# Design review: a minibinder against a GNAT family N-acetyltransferase

The binder covers a mixed surface on a GNAT family N-acetyltransferase from Betaproteobacteria: a helix rich in basic residues, a proline-containing loop, and strands bearing both polar and hydrophobic side chains.

Target sequence: MTDIKIRHSETHDVDAVRQIAAHPAVYANTLQHPFPSLEKWQTRLERAREHGVSLVAEIDGVVVGHLGLHPEPNPRRRHAAGLGMMVDAAHHGRGVGSRLLASAIDLAENWLNITRLELTVFTDNRAAIALYEKHGFRIEGESPGYALRDGVHASVYHMARLKARQ

Starting binder, 90 residues: RSYRLTPEEQASLRRLLDRIGDAPEAERFQKAVASGIASEEEIKAALSYYQFLEDAQEIYPGSGASGIDAADLQELIRLIKSILEKLRRQ

In silico complex, binder last:
């Protein structure tokens, strides 16, 4: 059994997170450009720690995944938060995403009073969709041709999980 | 240290903040814009918060800061950065 440790990100995690984002199999499933900036990721993680939640997954002391949780700003939507996740390409299919997501759901629902978790995912990212569905997310809508990806416009699903007692 | 907004800066910020909407994390800055004077701390805190919202929009489509126009957010950030730079040159 792989021992996956979940913890909050720290300043020293910046380059590891940037390197995860640098792989085509990872950034192609986000809105990021190729060639992620170390300086940009440093400020992103600093802001995420201040205004939201930033989690990393470790295997044997090596950071292999990241999850960001960002509460909605509108006072009428403070029960909702968006999330986004990246898993090191070499560690796909090893339960890293499931552990990150389970930890984020528990934190959001049982400690942060968040009852609606939201995300978007490219419609052809079947592995991610299956992972989210396994964790109680359901598709709520689709935005066709939402973003340019490798020269072709790609569509996204909008997915959400509602805490059981809504 | 504090920065006195020009009439043009104040008008532009009011318009953008009205379109973007209220956020408790930026309430002090919103009040400062209304008064016409913002402290360095208020400007920096607002910048940090709005850049956090931009980070989410940049990485994950349609999540984070739902309902905020990306162009409006980018322009707000540019104005706040400009104001911070002018304050630091005083």
């Amino acid at each position: 059994m792989t021992d996956i440790k979940i913890r909050h990100s720290e300043t020293h995690d910046v380059d590891a997170v940037r390197q995860i984002a640098a792989h085509p199999a990872v950034y192609a499933n986000t809105l990021q450009h190729p060639f992620p900036s170390l300086e940009k990721w440093q400020t992103r993680l600093e802001r995420a720690r201040e205004h939201g939640v930033s989690l990393v997954a470790e295997i044997d002391g090596v950071v292999v995944g990241h999850l960001g949780l960002h509460p909605e700003p509108n006072p009428r939507r403070r029960h909702a938060a968006g999330l986004g996740m990246m898993v090191d390409a070499a560690h796909h299919g090893r339960g890293v995403g499931s552990r990150l997501l389970a930890s984020a759901i528990d934190l959001a629902e049982n400690w942060l009073n968040i009852t609606r978790l939201e995300l978007t995912v490219f419609t052809d990212n079947r592995a991610a969709i299956a992972l989210y569905e396994k964790h109680g997310f359901r598709i709520e809508g689709e935005s066709p041709g939402y973003a340019l990806r490798d020269g072709v416009h790609a569509s996204v699903y909008h997915m959400a999980r509602l805490k059981a007692r809504q | 240290r504090s920065y006195r907004l020009t009439p043009e800066e104040q008008a532009s910020l009011r318009r953008l903040l009205d379109r973007i909407g209220d956020a408790p994390e930026a309430e002090r800055f919103q009040k400062a814009v209304a008064s016409g004077i913002a402290s360095e701390e208020e400007i920096k805190a607002a910048l940090s918060y709005y850049q956090f919202l931009e980070d989410a929009q940049e990485i994950y489509p349609g999540s984070g800061a739902s309902g905020i126009d990306a162009a409006d957010l980018q322009e707000l950030i540019r104005l706040i950065k400009s104001i911070l730079e002018k304050l630091r040159r005083q």

The binder's third helix lies against target Arg44, Arg47, His51 and His70, and the loop after it reaches target Thr120 and Tyr146. An earlier binder loop approaches target Pro73 and Arg78. All structures and binding changes here are computed predictions, not measurements. Each step edits the parent, meaning the best design so far, and its edits are kept only if they improve on it.

## Step 1: Leu53Phe, Glu58His, Tyr60Ile, Gly62Leu

In the parent, Leu53 rests on target Pro73, Glu58 pairs with target Lys40 and Arg44, Tyr60 covers target Gly84, and the Gly62 backbone hydrogen-bonds to target Tyr146. The predicted affinity with these edits trails the parent's by a wide margin. No reliable bound arrangement emerges, so contacts cannot explain the loss.

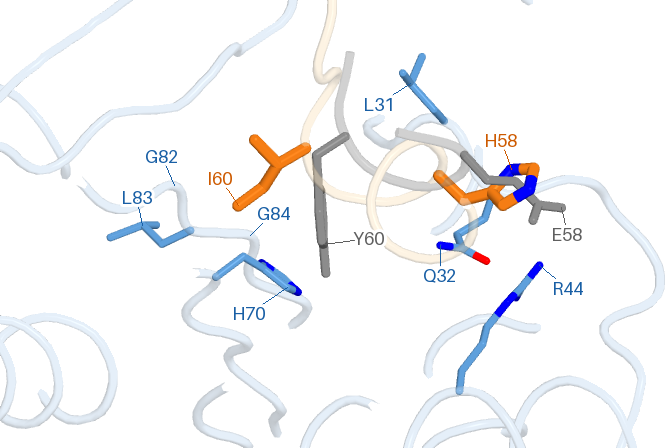
Tyr60Ile and Glu58His near target Arg44 and Gly84, with old side chains gray, new ones orange and target residues blue. Each close-up shows one of several predicted models, with close polar atoms joined by dashes; the text follows the consensus of the predictions, so the two can differ.

## Step 2: Asp22Glu, Leu53Ile, Glu58Met, Gly64Met

Binder Asp22 and Gly64 only graze the target, while Leu53 meets target Pro73 and Glu58 bridges to the basic helix. This variant is predicted to bind less strongly. Met64 gains contact with target His70, but Ile53 loosens from target Pro73 and neutral Met58 cannot form salt bridges, losses that may outweigh the gain.

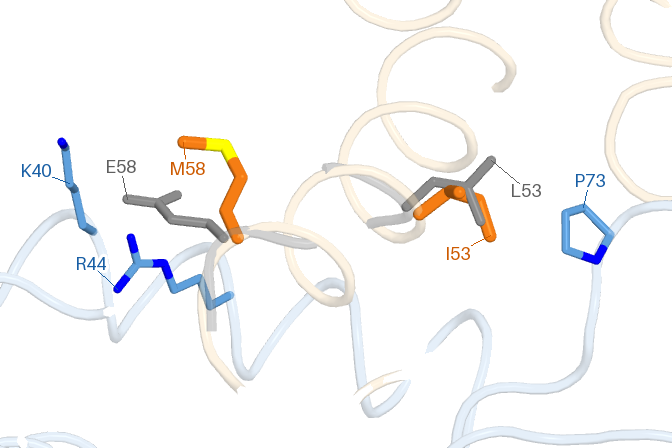
Glu58Met and Leu53Ile with target Lys40, Arg44 and Pro73.

## Step 3: Phe52Leu, Ala56Ser, Tyr60Thr

Binder Phe52 nestles among target Arg47, Ala48, His51, Gly52 and His70. Ala56 also meets target His70, and Tyr60 lies on target Gly84. With these edits, the binder ranks far below the parent in predicted binding. Its placement is uncertain, but removing two aromatic rings plausibly costs packing surface.

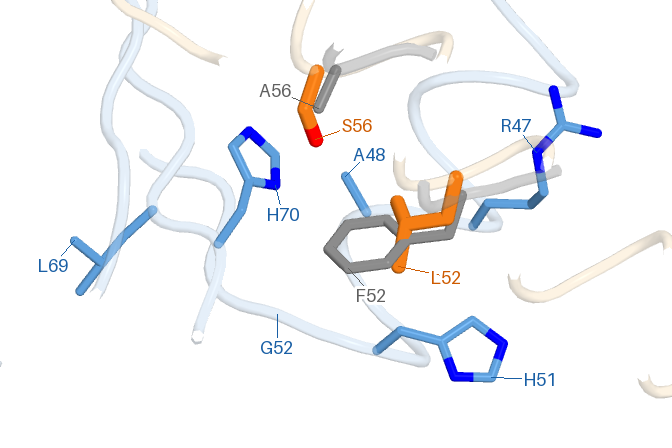
Phe52Leu and Ala56Ser beside target Arg47, His51 and His70.

## Step 4: Phe52Glu, Glu58Asp, Tyr60Gln, Ala65Pro

Binder Phe52 and Glu58 engage the basic helix, Tyr60 touches target Gly84, and Ala65 skims target Glu72 and Pro73. After the edits, the binder is predicted to hold the target much more loosely. No dependable complex results. One possible cause is the carboxylate placed where a nonpolar ring packs at position 52.

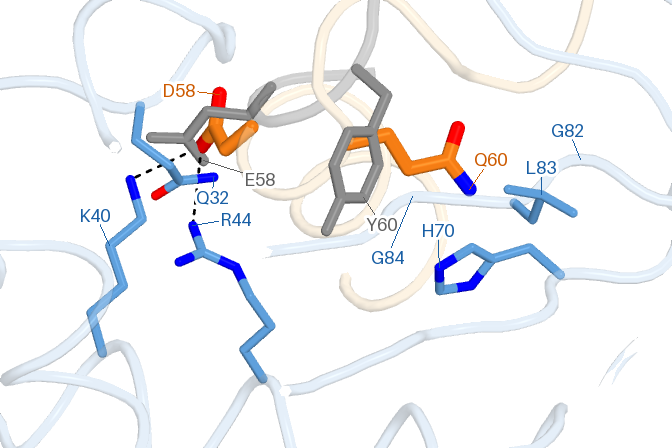
Tyr60Gln and Glu58Asp with target Lys40, Arg44 and Gly84.

## Step 5: Glu25Gln, Asp55Gln, Glu58Gln, Tyr60Val

Three binder acids form salt bridges: Glu25 with target Arg78, Asp55 with target Arg47, and Glu58 with target Lys40 and Arg44. Neutralizing them while shrinking Tyr60, over target Gly84, is expected to weaken binding greatly. The binder has no clear placement. Lost charge pairing may contribute, though no edit is isolated.

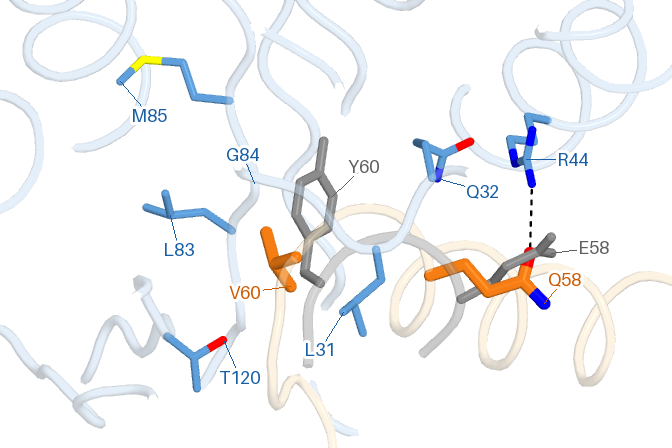
Tyr60Val and Glu58Gln near target Arg44, Gly84 and Thr120.

## Step 6: Leu53Phe, Asp55His, Gly62Thr, Ala65Thr

Binder Leu53, Asp55 and Gly62 contact target Pro73, Arg47 and Tyr146 respectively, and Ala65 is peripheral. Were the binder to take on these edits, the predicted result would be a large loss of binding. Phe53 and His55 still lie against the target, but the salt bridge at 55 and the backbone hydrogen bonds from binder positions 62 and 66 disappear. Branched threonine may not suit a loop shape that glycine allows.

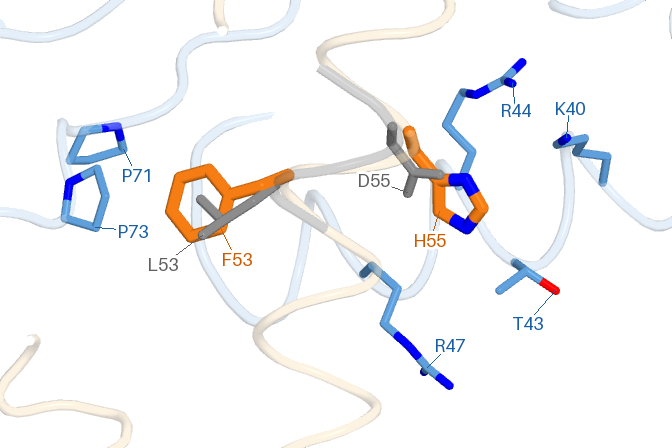
Asp55His and Leu53Phe with target Arg44, Arg47 and Pro73.

## Step 7: Glu25Trp, Ser48Arg, Tyr49Trp, Gly64Arg

Binder Glu25 pairs with target Arg78, Ser48 hydrogen-bonds to target Glu50 and His51, Tyr49 leans on that histidine, and Gly64 makes little contact. The computed affinity with four bulkier residues falls far short of the parent's. Both tryptophans reach target Pro73, and Arg48 forms a salt bridge with target Glu50. These reasonable-looking contacts do not explain so large a drop.

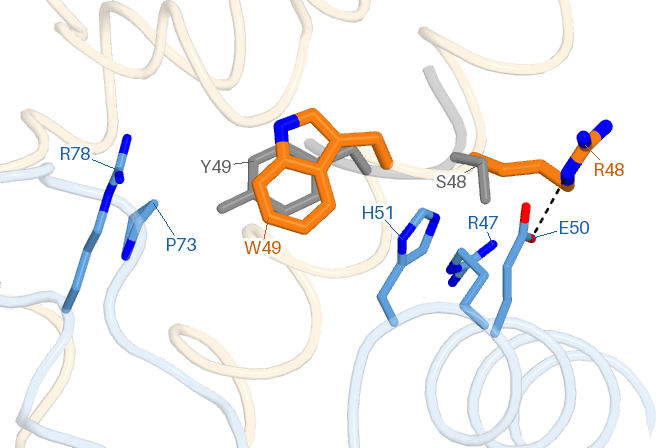
Ser48Arg and Tyr49Trp beside target Glu50, His51 and Pro73.

## Step 8: Ser48Tyr, Asp55Gly, Ala56Tyr, Tyr60Gln

Binder Ser48 and Asp55 make polar contacts with the basic helix, while Ala56 and Tyr60 sit on target His70 and Gly84. The variant is expected to bind far less strongly. It cannot be placed reliably, but glycine may destabilize the binder's helix, and tyrosine may crowd the alanine's space.

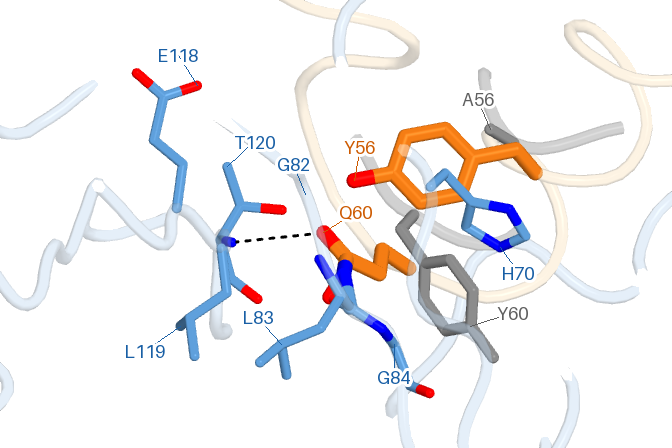
Tyr60Gln and Ala56Tyr near target His70, Gly84 and Glu118.

## Step 9: Tyr49Asn, Phe52Tyr, Glu58Leu, Gly62Asn

Binder Tyr49 and Phe52 both touch target His51, Glu58 pairs with target Lys40 and Arg44, and Gly62 bonds to target Tyr146. So edited, the binder ranks far below the parent in modelled binding. Without a trustworthy structure, the cause remains open.

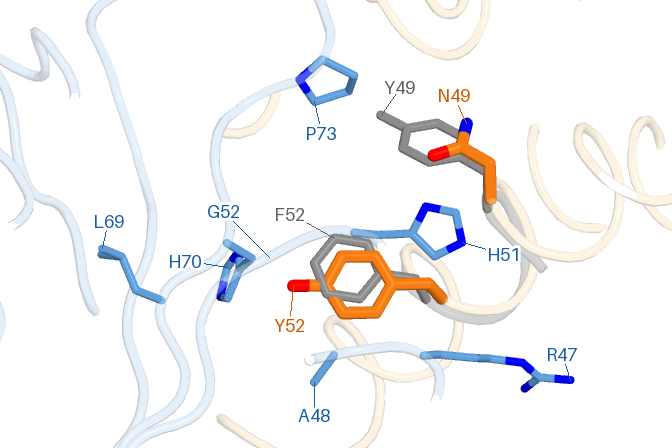
Phe52Tyr and Tyr49Asn with target His51, His70 and Pro73.

## Step 10: Ala23Gly, Tyr49Ser, Leu53Met, Ser63Asn

Binder Tyr49 and Leu53 rest on target His51 and Pro73, whereas Ala23 and Ser63 only brush the surface. After these edits, the modelled hold on the target is looser than the parent's. Gly23 and Asn63 add backbone hydrogen bonds, but Ser49 scarcely reaches target His51, and links to target Arg78 and Glu72 vanish. Those losses may dominate.

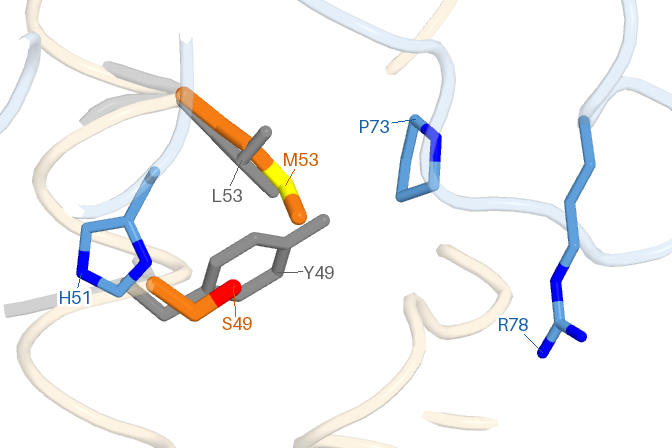
Tyr49Ser and Leu53Met near target His51, Pro73 and Arg78.

## Step 11: Gln51Glu, Phe52Tyr, Ile59Phe

Binder Gln51 and Phe52 lie against target Arg47, and Ile59 against target Gln32, Trp41 and Arg44. The edits are expected to weaken binding. Glu51 gains a salt bridge to target Arg47, Phe59 keeps the isoleucine's partners, and Tyr52 loses target Gly52. The added hydroxyl may fit poorly, but the contacts offer little explanation.

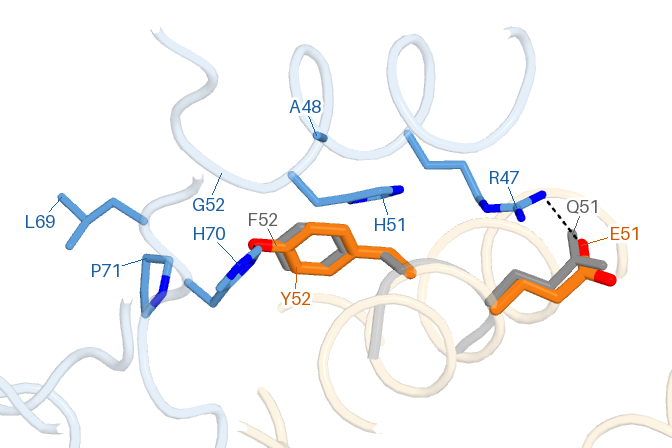
Phe52Tyr and Gln51Glu beside target Arg47, His51 and Gly52.

## Step 12: Asp22Phe, Ser48Tyr, Glu58Phe, Ala65Trp

Binder Asp22 and Ala65 hover near target Pro73, while Ser48 and Glu58 make polar bonds to the basic helix. Making all four aromatic would bring a large predicted loss of binding. Tyr48, Phe58 and Trp65 find packing partners, including target His51, His33 and His158 respectively. This apparently cannot replace the lost hydrogen bonds and salt bridges.

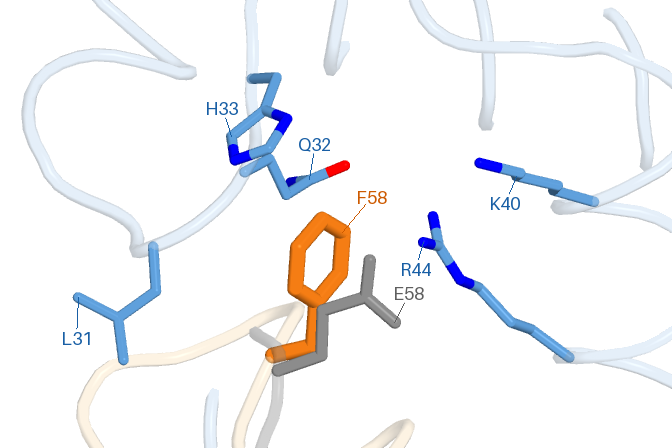
Glu58Phe with target Gln32, His33, Lys40 and Arg44.

## Step 13: Asp18Ala, Pro24Glu, Glu25Gln

Binder Asp18, in the first helix, stays largely clear of the target, loop residue Pro24 grazes target Pro73 and Arg78, and Glu25 pairs with that arginine. The predicted affinity with these edits exceeds the parent's, and all three are carried forward.

Glu24 takes over the salt bridge and forms a backbone hydrogen bond with target Pro73, while Gln25 hydrogen-bonds to target His51. Proline lacks a backbone NH, so replacing it plausibly helps the two loops pair, though that edit is not tested alone.

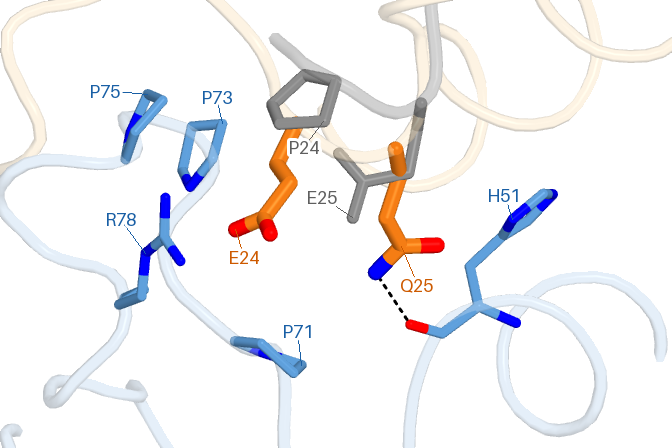
Pro24Glu and Glu25Gln near target His51, Pro73 and Arg78.

## Step 14: Asp22Pro, Ile59Met, Tyr60Phe, Pro61Ala

Binder Asp22 touches target Pro75, Ile59 bonds to the target Leu31 backbone, and Tyr60 covers target Gly84. Pro61 sits among target Leu31, Thr120, Phe122, Tyr146 and Val156. This variant is predicted to bind more strongly, and it becomes the parent.

Positions 60 and 61 roughly trade sites. Phe60 occupies the proline's former site, also reaches target Asn29 and Thr30, and bonds to the target Thr120 backbone. Ala61 settles against target His70, Gly82 and Leu83. Met59 meets target Gln32 and Met86, and Pro22 meets target Asn74 and Pro75. A phenyl ring may fill the largely hydrophobic site better than proline, but the gain belongs to the whole set.

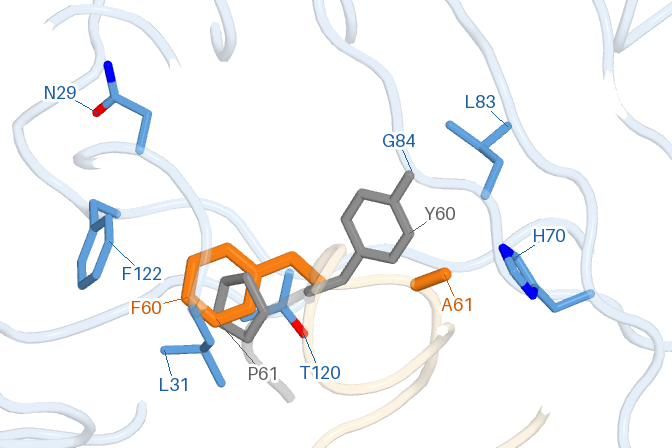
Tyr60Phe and Pro61Ala with target Leu31, His70, Thr120 and Phe122.

## Step 15: Arg14Gln, Ile77Val, Arg88Glu

These residues sit in the binder's first and fourth helices, without lasting target contact. With the edits, the binder is expected to rank roughly alongside the parent, which is retained. The replacements also stay clear of the target, consistent with the unchanged prediction.

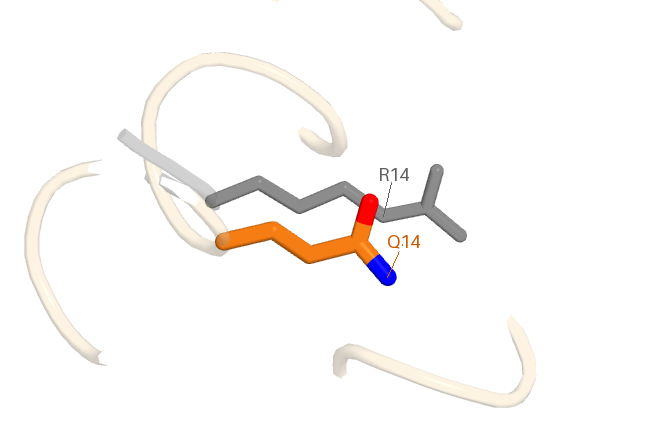
Arg14Gln, with no target residue close enough to draw.

## Step 16: Glu24Arg, Ala26Met, Gln30Glu, Arg78Glu

Binder Glu24 bonds to target Pro73 and Arg78, while Ala26, Gln30 and the binder's own Arg78 have no steady target partners. After the edits, the binder is predicted to hold on more tightly, and all four are kept.

Arg24 loses the salt bridge but retains the backbone bond and lies along target Pro75 and Arg78. Farther away, binder Gly62 gains backbone pairing with target Glu118 and Thr120, and Gly64 bonds to that threonine. The acid at 24 therefore seems dispensable. The new acids elsewhere might suit the basic surface, but the source of the gain is unresolved.

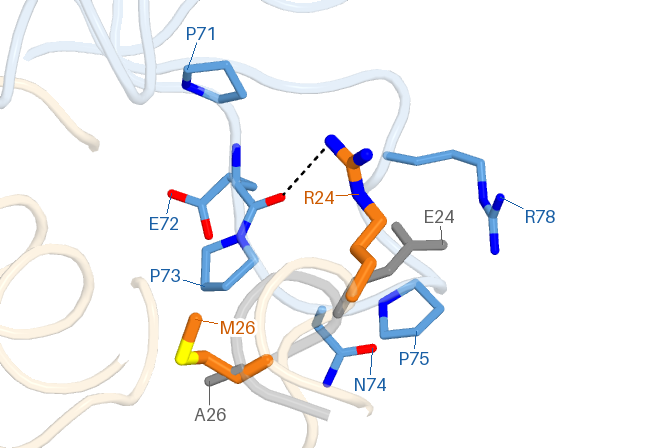
Glu24Arg and Ala26Met with target Pro73, Pro75 and Arg78.

## Step 17: Phe52Tyr, Asp55Gln, Ala56His, Ala61Ile

Binder Phe52, Ala56 and Ala61 all touch target His70, and Asp55 now pairs with target Arg44 and Arg47. The edits are expected to weaken binding sharply. Tyr52 and His56 hydrogen-bond to target His70, Gln55 trades salt bridges for hydrogen bonds, and Ile61 moves toward target Phe122 and Val156. Lost charge pairing and competition for binder Phe60's site are both plausible causes.

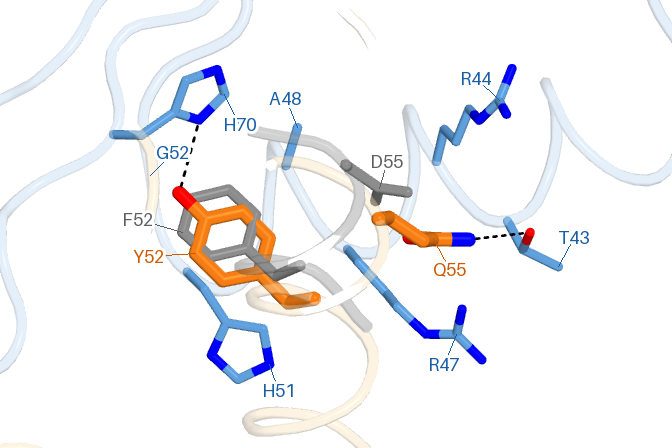
Phe52Tyr and Asp55Gln beside target Arg44, Arg47 and His70.

## The resulting design

The best design combines the edits of steps 13, 14 and 16, and is predicted to bind far better than the start, with a confidently modelled interface.

Final sequence: RSYRLTPEEQASLRRLLARIGPARQMERFEKAVASGIASEEEIKAALSYYQFLEDAQEMFAGSGASGIDAADLQELIELIKSILEKLRRQ

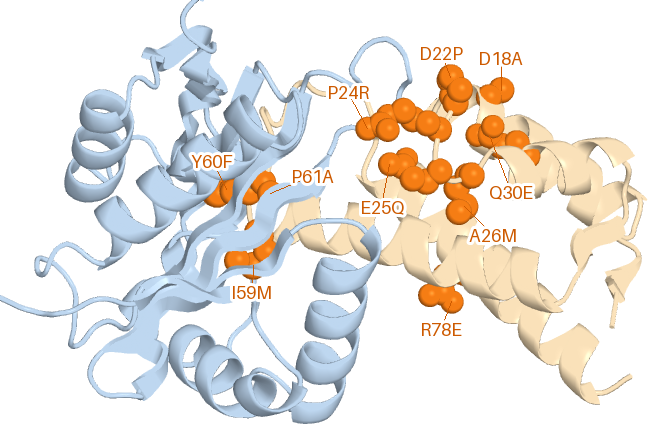
The final complex, with the target pale blue, the binder pale orange and side chains that differ from the start as orange spheres.

## What this target wants from a binder

Because edits always come in groups, preferences at single positions are inferences. On the binder's third helix, the predictions favor phenylalanine at 52, against target His51 and His70, and acids at 55 and 58, facing target Lys40, Arg44 and Arg47. Small polar Ser48, aromatic Tyr49, aliphatic Leu53 and compact Ala56 complete that face.

From the helix end onward, they favor flexible, nonpolar Met59, a phenyl ring at 60 for the site around target Phe122, small Ala61, and Gly62 for backbone pairing with the target strand. In the earlier loop, position 24 appears to need a backbone that can bond to target Pro73, with either charge tolerated.

The predictions disfavor sets that neutralize binder position 55 or 58, replace Phe52 even with tyrosine, remove the ring at 60, or enlarge 48, 56 or 62. Extra contacts from bulkier side chains do not rescue those designs.